# A nanobody against a polymerase beta nucleotidyltransferase domain

A tryptophan sits on one helix of our target, a polymerase beta nucleotidyltransferase domain-containing protein from Bacillota, and the starting nanobody gathers around its broad ring. All structures and outcomes here come from computation, with no experiment behind them.

Target: MVGMEVQFDPVRARETWRRRAARKAEEEQGLREAALARARIIAARLKKDYGVKRVYLYGSLAWGRFDEHSDIDLFAVGFPRSANYWAALAAMEHLAVPFPLQIILAETAHPSLRQRVEREGVPL

Starting nanobody: QVQLQESGGGLVQAGGSLRLSCAASGRTSSIYGMGWFRQAPGKEREFVAAIRWSDGSTKYVDSVKGRFTISRDNSKNTVYLEMNSLKPEDTAVYYCGALVRELTGYGTIVDRLYWGQGTQVTVSS

The two are predicted to dock like this:
Amino acid sequence: MVGMEVQFDPVRARETWRRRAARKAEEEQGLREAALARARIIAARLKKDYGVKRVYLYGSLAWGRFDEHSDIDLFAVGFPRSANYWAALAAMEHLAVPFPLQIILAETAHPSLRQRVEREGVPL
Amino acid sequence: QVQLQESGGGLVQAGGSLRLSCAASGRTSSIYGMGWFRQAPGKEREFVAAIRWSDGSTKYVDSVKGRFTISRDNSKNTVYLEMNSLKPEDTAVYYCGALVRELTGYGTIVDRLYWGQGTQVTVSS
């Protein structure tokens, strides 16, 4: 039994790694679901309270892997010039907690991004 | 990264005045507006006043119009909020906010709002 104190077991090491990978994937799925729920609430509030016409998801939440370093990325079409942009940003950031929030206005976005998001973005 | 430091809060009688200051440091070249928000206990953070760098335009919540004035130091990333005719309803933690343009990982420029730690204003009746 002497060698039992130095017990490296490659089968157990692989099983530990697989369990960690499965937990990671489950955690990322949970983050994605929480971020999507917040994005839908935020989009609804932008339309109702601030007069925004359309809201799209883009970035990792729309097209990629969403993890603990990811932001909620929203693209807003038709943000009225008369609306209080400061108040909207602050309120939507609060609703996004714990996720960082980025909102791009279609009216000021680079044309290439606007075309991509309007074609490929996920409408909310 | 932008850091914001508020100062000038305190205890004042109703009808009195206070002047809040907010100094920005760090990557201040990308700031294009600053403003003030406030949060009373149990309430959401609410917009108070803001000033935009590009044209100097200001915006105020209706409840403070005529009583509060936001201004900017000519040389700086410092803003002030002069608060006159203070009321008990103005009691809150006042937060400075800075509107910052940042380059994203998608090669686009977005707006982000950065916050200070807040300064307490208490207006006694």

Numbering runs sequentially along each chain, without an antibody scheme. The tryptophan is target Trp86. Every mutation is in the nanobody, and each mutant is built on and compared with the incumbent, the best design so far.

## CDR3 and its neighbors

Q: Arg112 in CDR3 forms a salt bridge with target Asp71. What does R112K do?

A: It is predicted to be neutral, so the starting design stays. Lysine only grazes target Glu93, and binder Trp115 loses its hydrogen bond to that residue. The salt bridge seems dispensable.

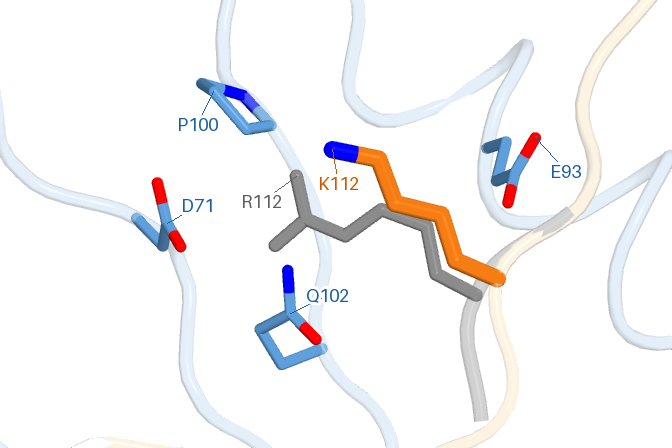
R112K near target Asp71 and Glu93, with the old side chain gray, the new one orange and target residues blue. Dashes in these pictures mark polar contacts in a single prediction; the discussion ignores those that don't recur across predictions.

Q: CDR2's Ile51 brushes target Trp86, while CDR3's Leu99 packs against Tyr85 and Trp86, and Asp111 packs against and hydrogen-bonds to Tyr85. How does I51N+L99I+D111G fare?

A: The prediction is neutral. Ile99 adds target Leu89, Gly111 makes no lasting contact, and binder Leu113 leaves Trp86. Gains and losses may cancel.

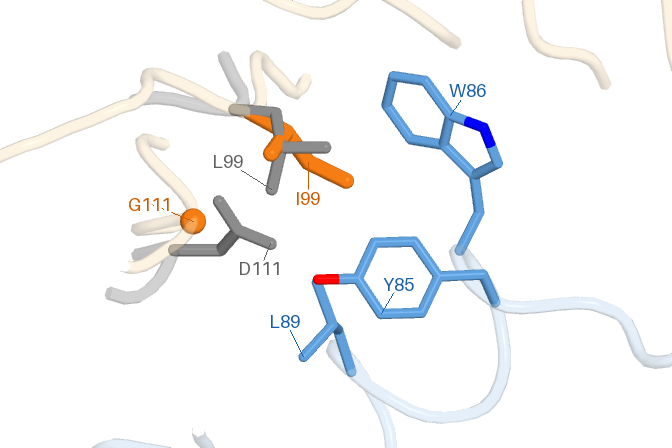
L99I and D111G beside target Tyr85, Trp86 and Leu89.

Q: Near Leu99, binder Leu113 rests on target Trp86 and Ala90. What about L99W+L113I?

A: Again, no change is predicted. Trp99 lies on target Trp86 and Leu89, and Ile113 on Leu89, Ala90 and Glu93. Binder Tyr32 and Arg52 replace Phe37 against Trp86, suggesting that this patch accepts several packing arrangements.

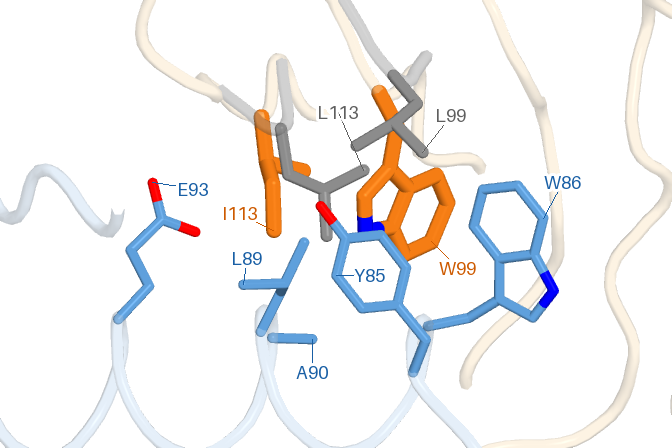
L99W and L113I along target Tyr85, Trp86, Leu89, Ala90 and Glu93.

Q: CDR1's Gly33 skims target Trp86, and CDR3's Tyr106 packs on Tyr58 and Gly59 while hydrogen-bonding to the Ser60 backbone. What happens with G33R+Y106L+R112P, which also replaces the Asp71 partner?

A: This is predicted to be strongly deleterious. No reliable pose emerges. Arginine may crowd Trp86, or proline may distort CDR3.

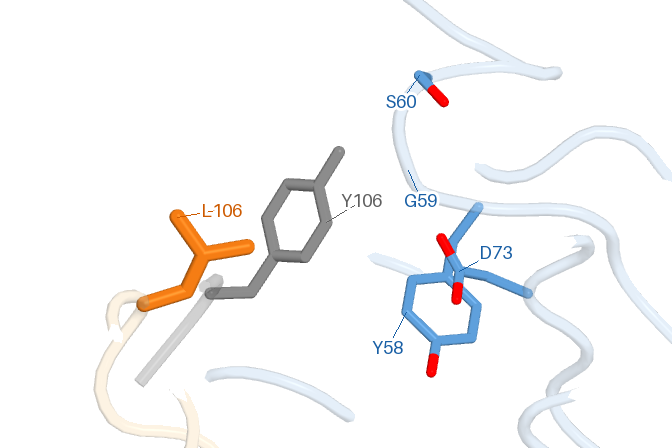
Y106L, overlaid on the incumbent's pose, near target Tyr58, Gly59 and Ser60.

Q: Thr108 in CDR3 touches target Ile104 and Leu113. What if it changes along with Tyr106, in Y106Q+T108V?

A: The pair comes out neutral in the prediction. Valine, shaped like threonine, keeps both contacts. Gln106 finds no steady partner, so the tyrosine's contacts appear optional.

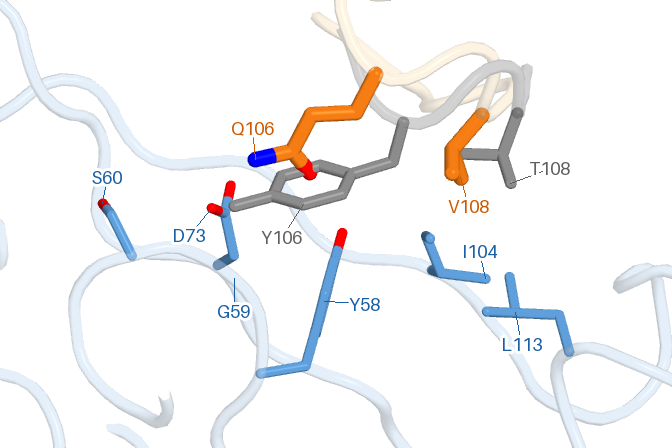
Y106Q and T108V near target Tyr58, Ser60, Ile104 and Leu113.

Q: How does I51F+T108I+D111G do, replacing residues that touch target Trp86, Ile104 and Leu113, and Tyr85, respectively?

A: It is predicted to be deleterious. Phe51 has no stable contact, Ile108 trades target Ile104 for Tyr58, and Gly111 just reaches Gln102. D111G was tolerated in another combination, so the added bulk at 51 or 108 may be responsible.

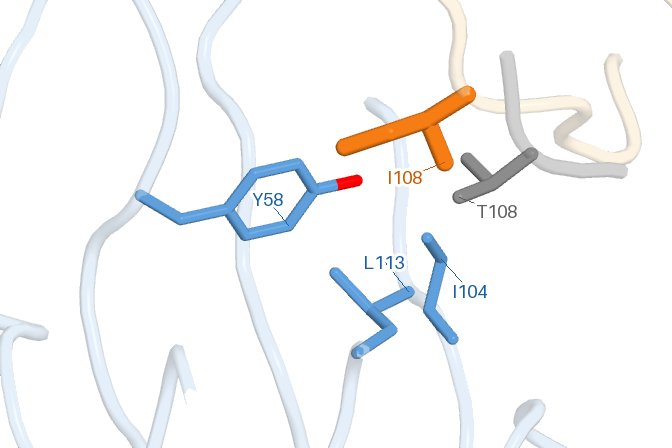
T108I among target Tyr58, Ile104 and Leu113.

Q: CDR2's Lys59 rests on target Asn84, CDR3's Gly97 grazes Trp86, and Tyr106 lies on Tyr58 and Gly59. What comes of K59T+G97N+Y106S?

A: A neutral result is predicted. Thr59 and Ser106 disengage, while Asn97 packs on target Trp86. Binder Phe37 gains Ala87, and binder Leu113 moves from Trp86 to Glu93. This repacking may offset the losses.

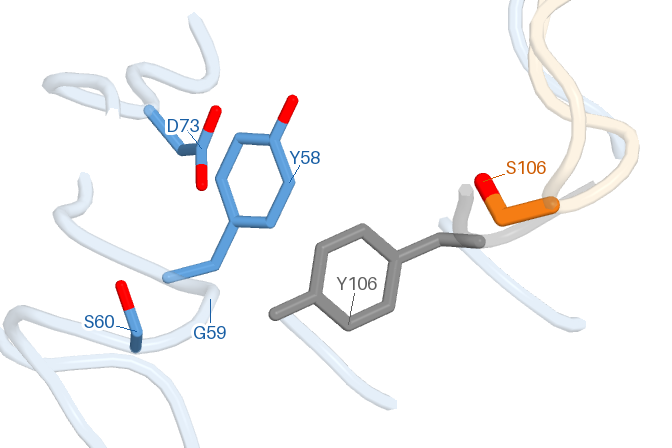
Y106S near target Tyr58, Gly59 and Ser60.

## CDR1, CDR2 and the Trp86 helix

Q: Ile51 makes only glancing contact with target Trp86. Does I51V matter?

A: It is predicted to be neutral. Valine's contact is just as faint, as one might expect of a conservative swap at the periphery.

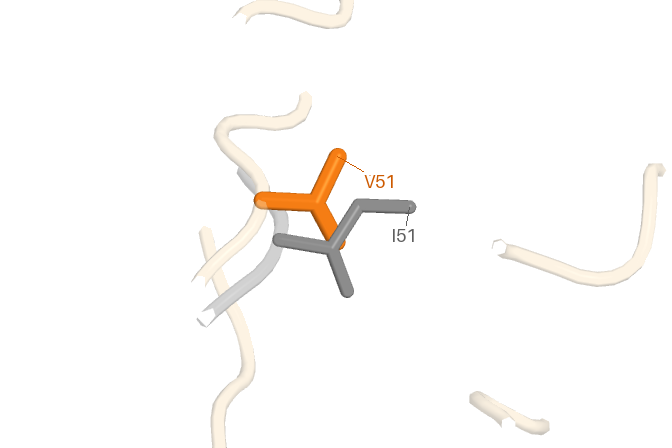
I51V, with no target residue near enough to draw.

Q: CDR1's Tyr32 brushes target Tyr85, and Tyr106 meets the Tyr58 loop. What does Y32L+Y106L bring?

A: The predicted effect is neutral. Neither leucine holds a target contact. Tolerance of Y106L here points toward G33R or R112P as the earlier problem.

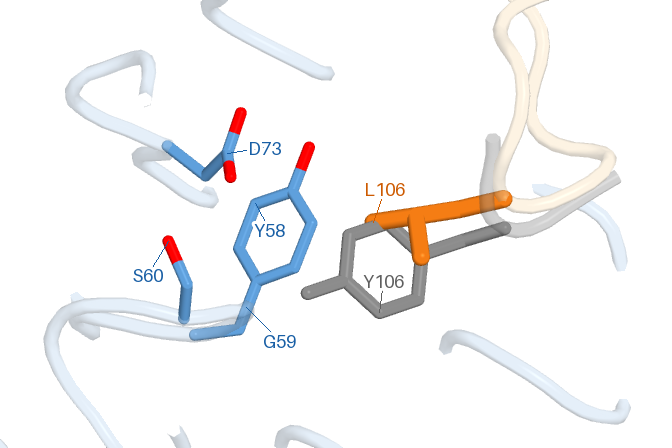
Y106L near target Tyr58, Gly59 and Ser60.

Q: CDR1's Gly35 lightly touches target Trp86, while Asp111 and Arg112 pair with Tyr85 and Asp71. How about G35L+D111L+R112H?

A: The prediction is severely deleterious. The complex has no trustworthy pose, and this mutant alone cannot separate crowding at 35 from the loss of polar partners.

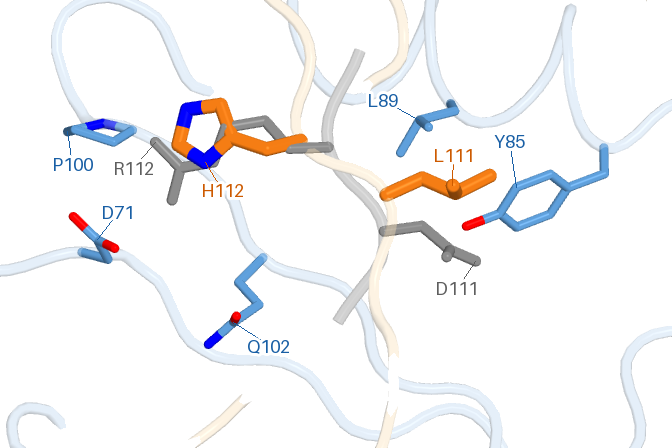
D111L and R112H near target Asp71, Tyr85 and Gln102.

Q: Gly33, Gly35 and Leu99 all border target Trp86. What follows from G33N+G35D+L99E?

A: This too is predicted to be strongly deleterious. The nanobody cannot be placed with confidence. Burying acidic groups against a largely nonpolar ring is probably costly, and both glycine positions gain bulk.

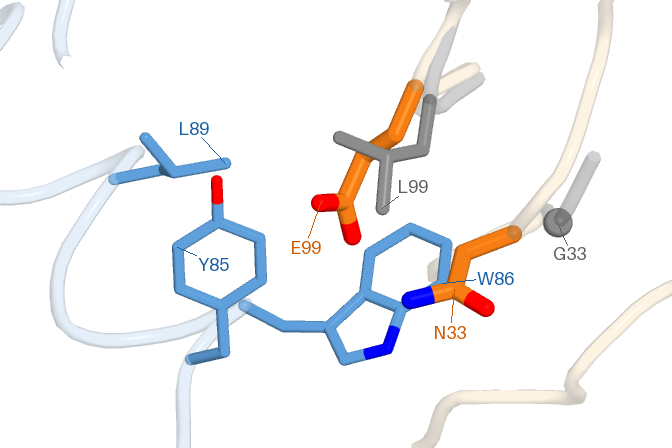
G33N and L99E, overlaid on the incumbent's pose, near target Tyr85, Trp86 and Leu89.

Q: What does G35L do alone, where glycine skims target Trp86?

A: A large deleterious effect is predicted. This mutation suffices to lose any convincing pose. Since both leucine and aspartate at 35 accompany that result, glycine probably provides room for the tryptophan.

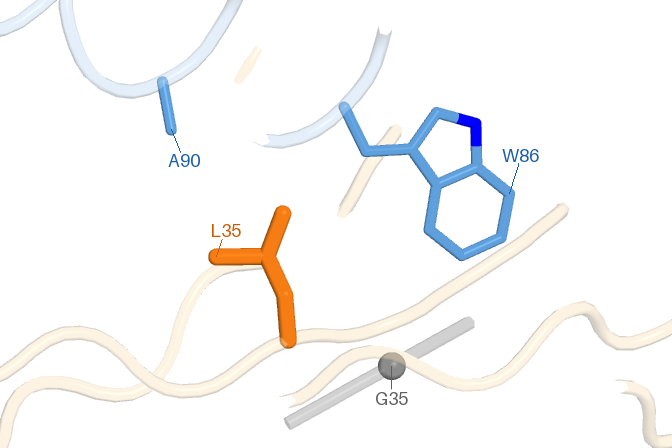
G35L beside target Trp86 and Ala90.

Q: Trp53 in CDR2 has no steady contact with the target. Does W53F change anything?

A: The swap is predicted to be neutral. Phenylalanine also stays clear, so ring size here seems unimportant.

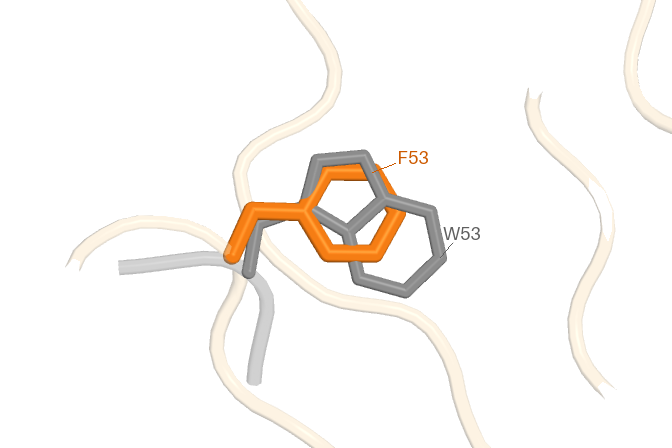
W53F, with no target residue close enough to show.

Q: Gly33 and Met34 in CDR1 both graze target Trp86. How does G33A+M34V fare?

A: The pair is predicted to be deleterious. Ala33 now packs on Trp86, while Val34 remains marginal. Even a methyl group may crowd the ring, though valine could instead disturb the nanobody's core.

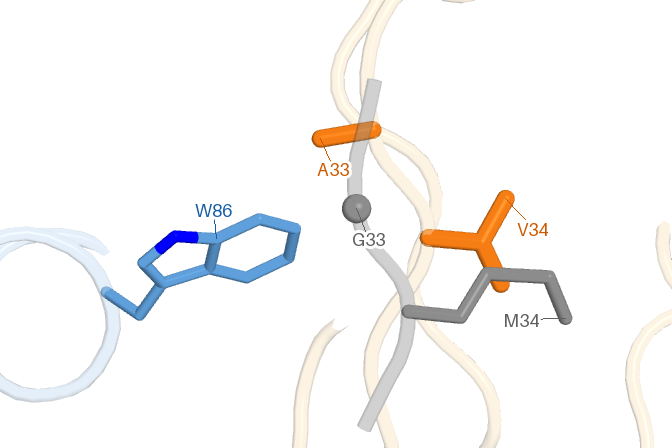
G33A and M34V beside target Trp86.

## The Gln102 strand and the rim of Trp86

Q: Tyr32 brushes target Tyr85, Thr108 touches target Ile104 and Leu113, and CDR3's Val110 packs on Gln102 and Ile104. What about Y32K+T108S+V110S?

A: It is predicted to be beneficial and becomes the incumbent. Ser108 keeps target Ile104 and hydrogen-bonds to the His110 backbone, Ser110 hydrogen-bonds to Gln102, and Lys32 has no steady partner. Binder Thr104 now reaches target Ile104, and Tyr106 reaches target Leu113. Smaller side chains may let CDR3 settle differently, but no single mutation can be credited.

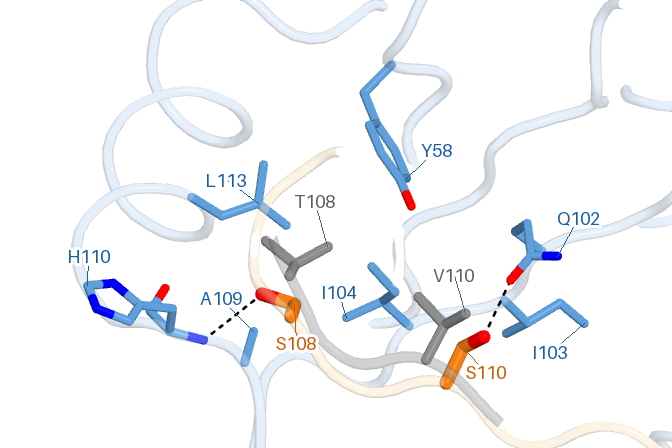
T108S and V110S near target Gln102, Ile104, His110 and Leu113.

Q: Neither CDR2's Arg52 nor CDR3's Glu102 steadily touches the target. What does R52M+E102L do?

A: The prediction is beneficial, and both mutations carry forward. Met52 packs on target Trp86, while Leu102 remains out of contact. Binder Ser110 now packs on Gln102 and hydrogen-bonds to the Ile103 backbone, and Lys59 leaves Asn84. Flexible, nonpolar methionine plausibly suits the ring, although its effect is not isolated.

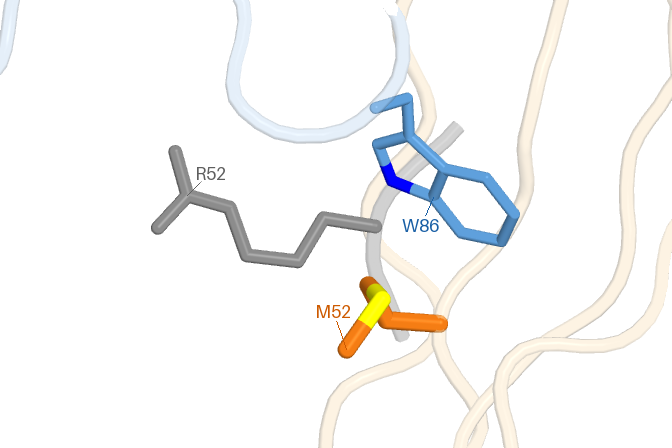
R52M beside target Trp86.

Q: With binder Ser110 against target Gln102 and bonded to the Ile103 backbone, what happens with S110F?

A: This mutant is predicted to be beneficial and takes over as incumbent. Phe110 packs on Gln102 without the hydrogen bond, and binder Ser108 leaves target Ile104. The ring may cover the strand better than serine does, but the contacts alone don't explain the gain.

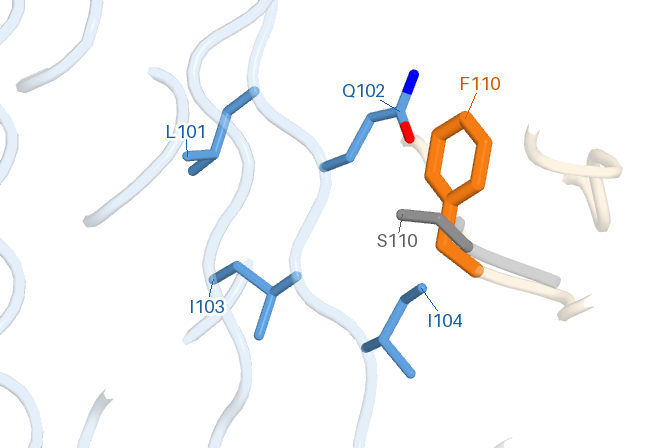
S110F against target Leu101, Gln102, Ile103 and Ile104.

## What the target wants

The best design carries Y32K+R52M+E102L+T108S+V110F. It is predicted to be far better than the start, with a confidently modelled interface.

Final nanobody: QVQLQESGGGLVQAGGSLRLSCAASGRTSSIKGMGWFRQAPGKEREFVAAIMWSDGSTKYVDSVKGRFTISRDNSKNTVYLEMNSLKPEDTAVYYCGALVRLLTGYGSIFDRLYWGQGTQVTVSS

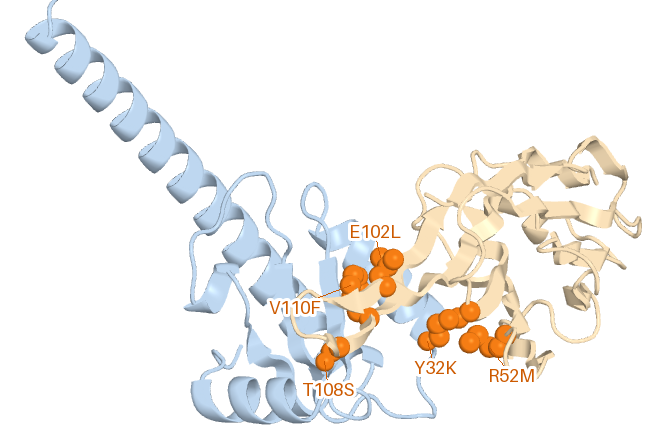
The final complex, with the target pale blue, the binder pale orange and the mutated side chains as orange spheres.

The predictions favor a roomy, nonpolar cradle for target Trp86, lined by binder Phe37, Phe47, Ala50, Met52, Leu99 and Leu113, with Trp115 nearby on target Ala90. They favor keeping glycine at binder 35 and, less certainly, at 33. Avoid bulk at those positions, and be wary of acidic groups beside the ring.

Along the target's strand and adjoining loop, the predictions favor an aromatic residue at binder 110 against Gln102. A small hydrogen-bonding residue at 108, facing the backbone of target His110, also features in the best designs. Binder Asp111 and Arg112 keep their polar links to target Tyr85 and Asp71, and Tyr106 rests on target Tyr58 and Leu113, but each was replaced in at least one mutant with no predicted cost.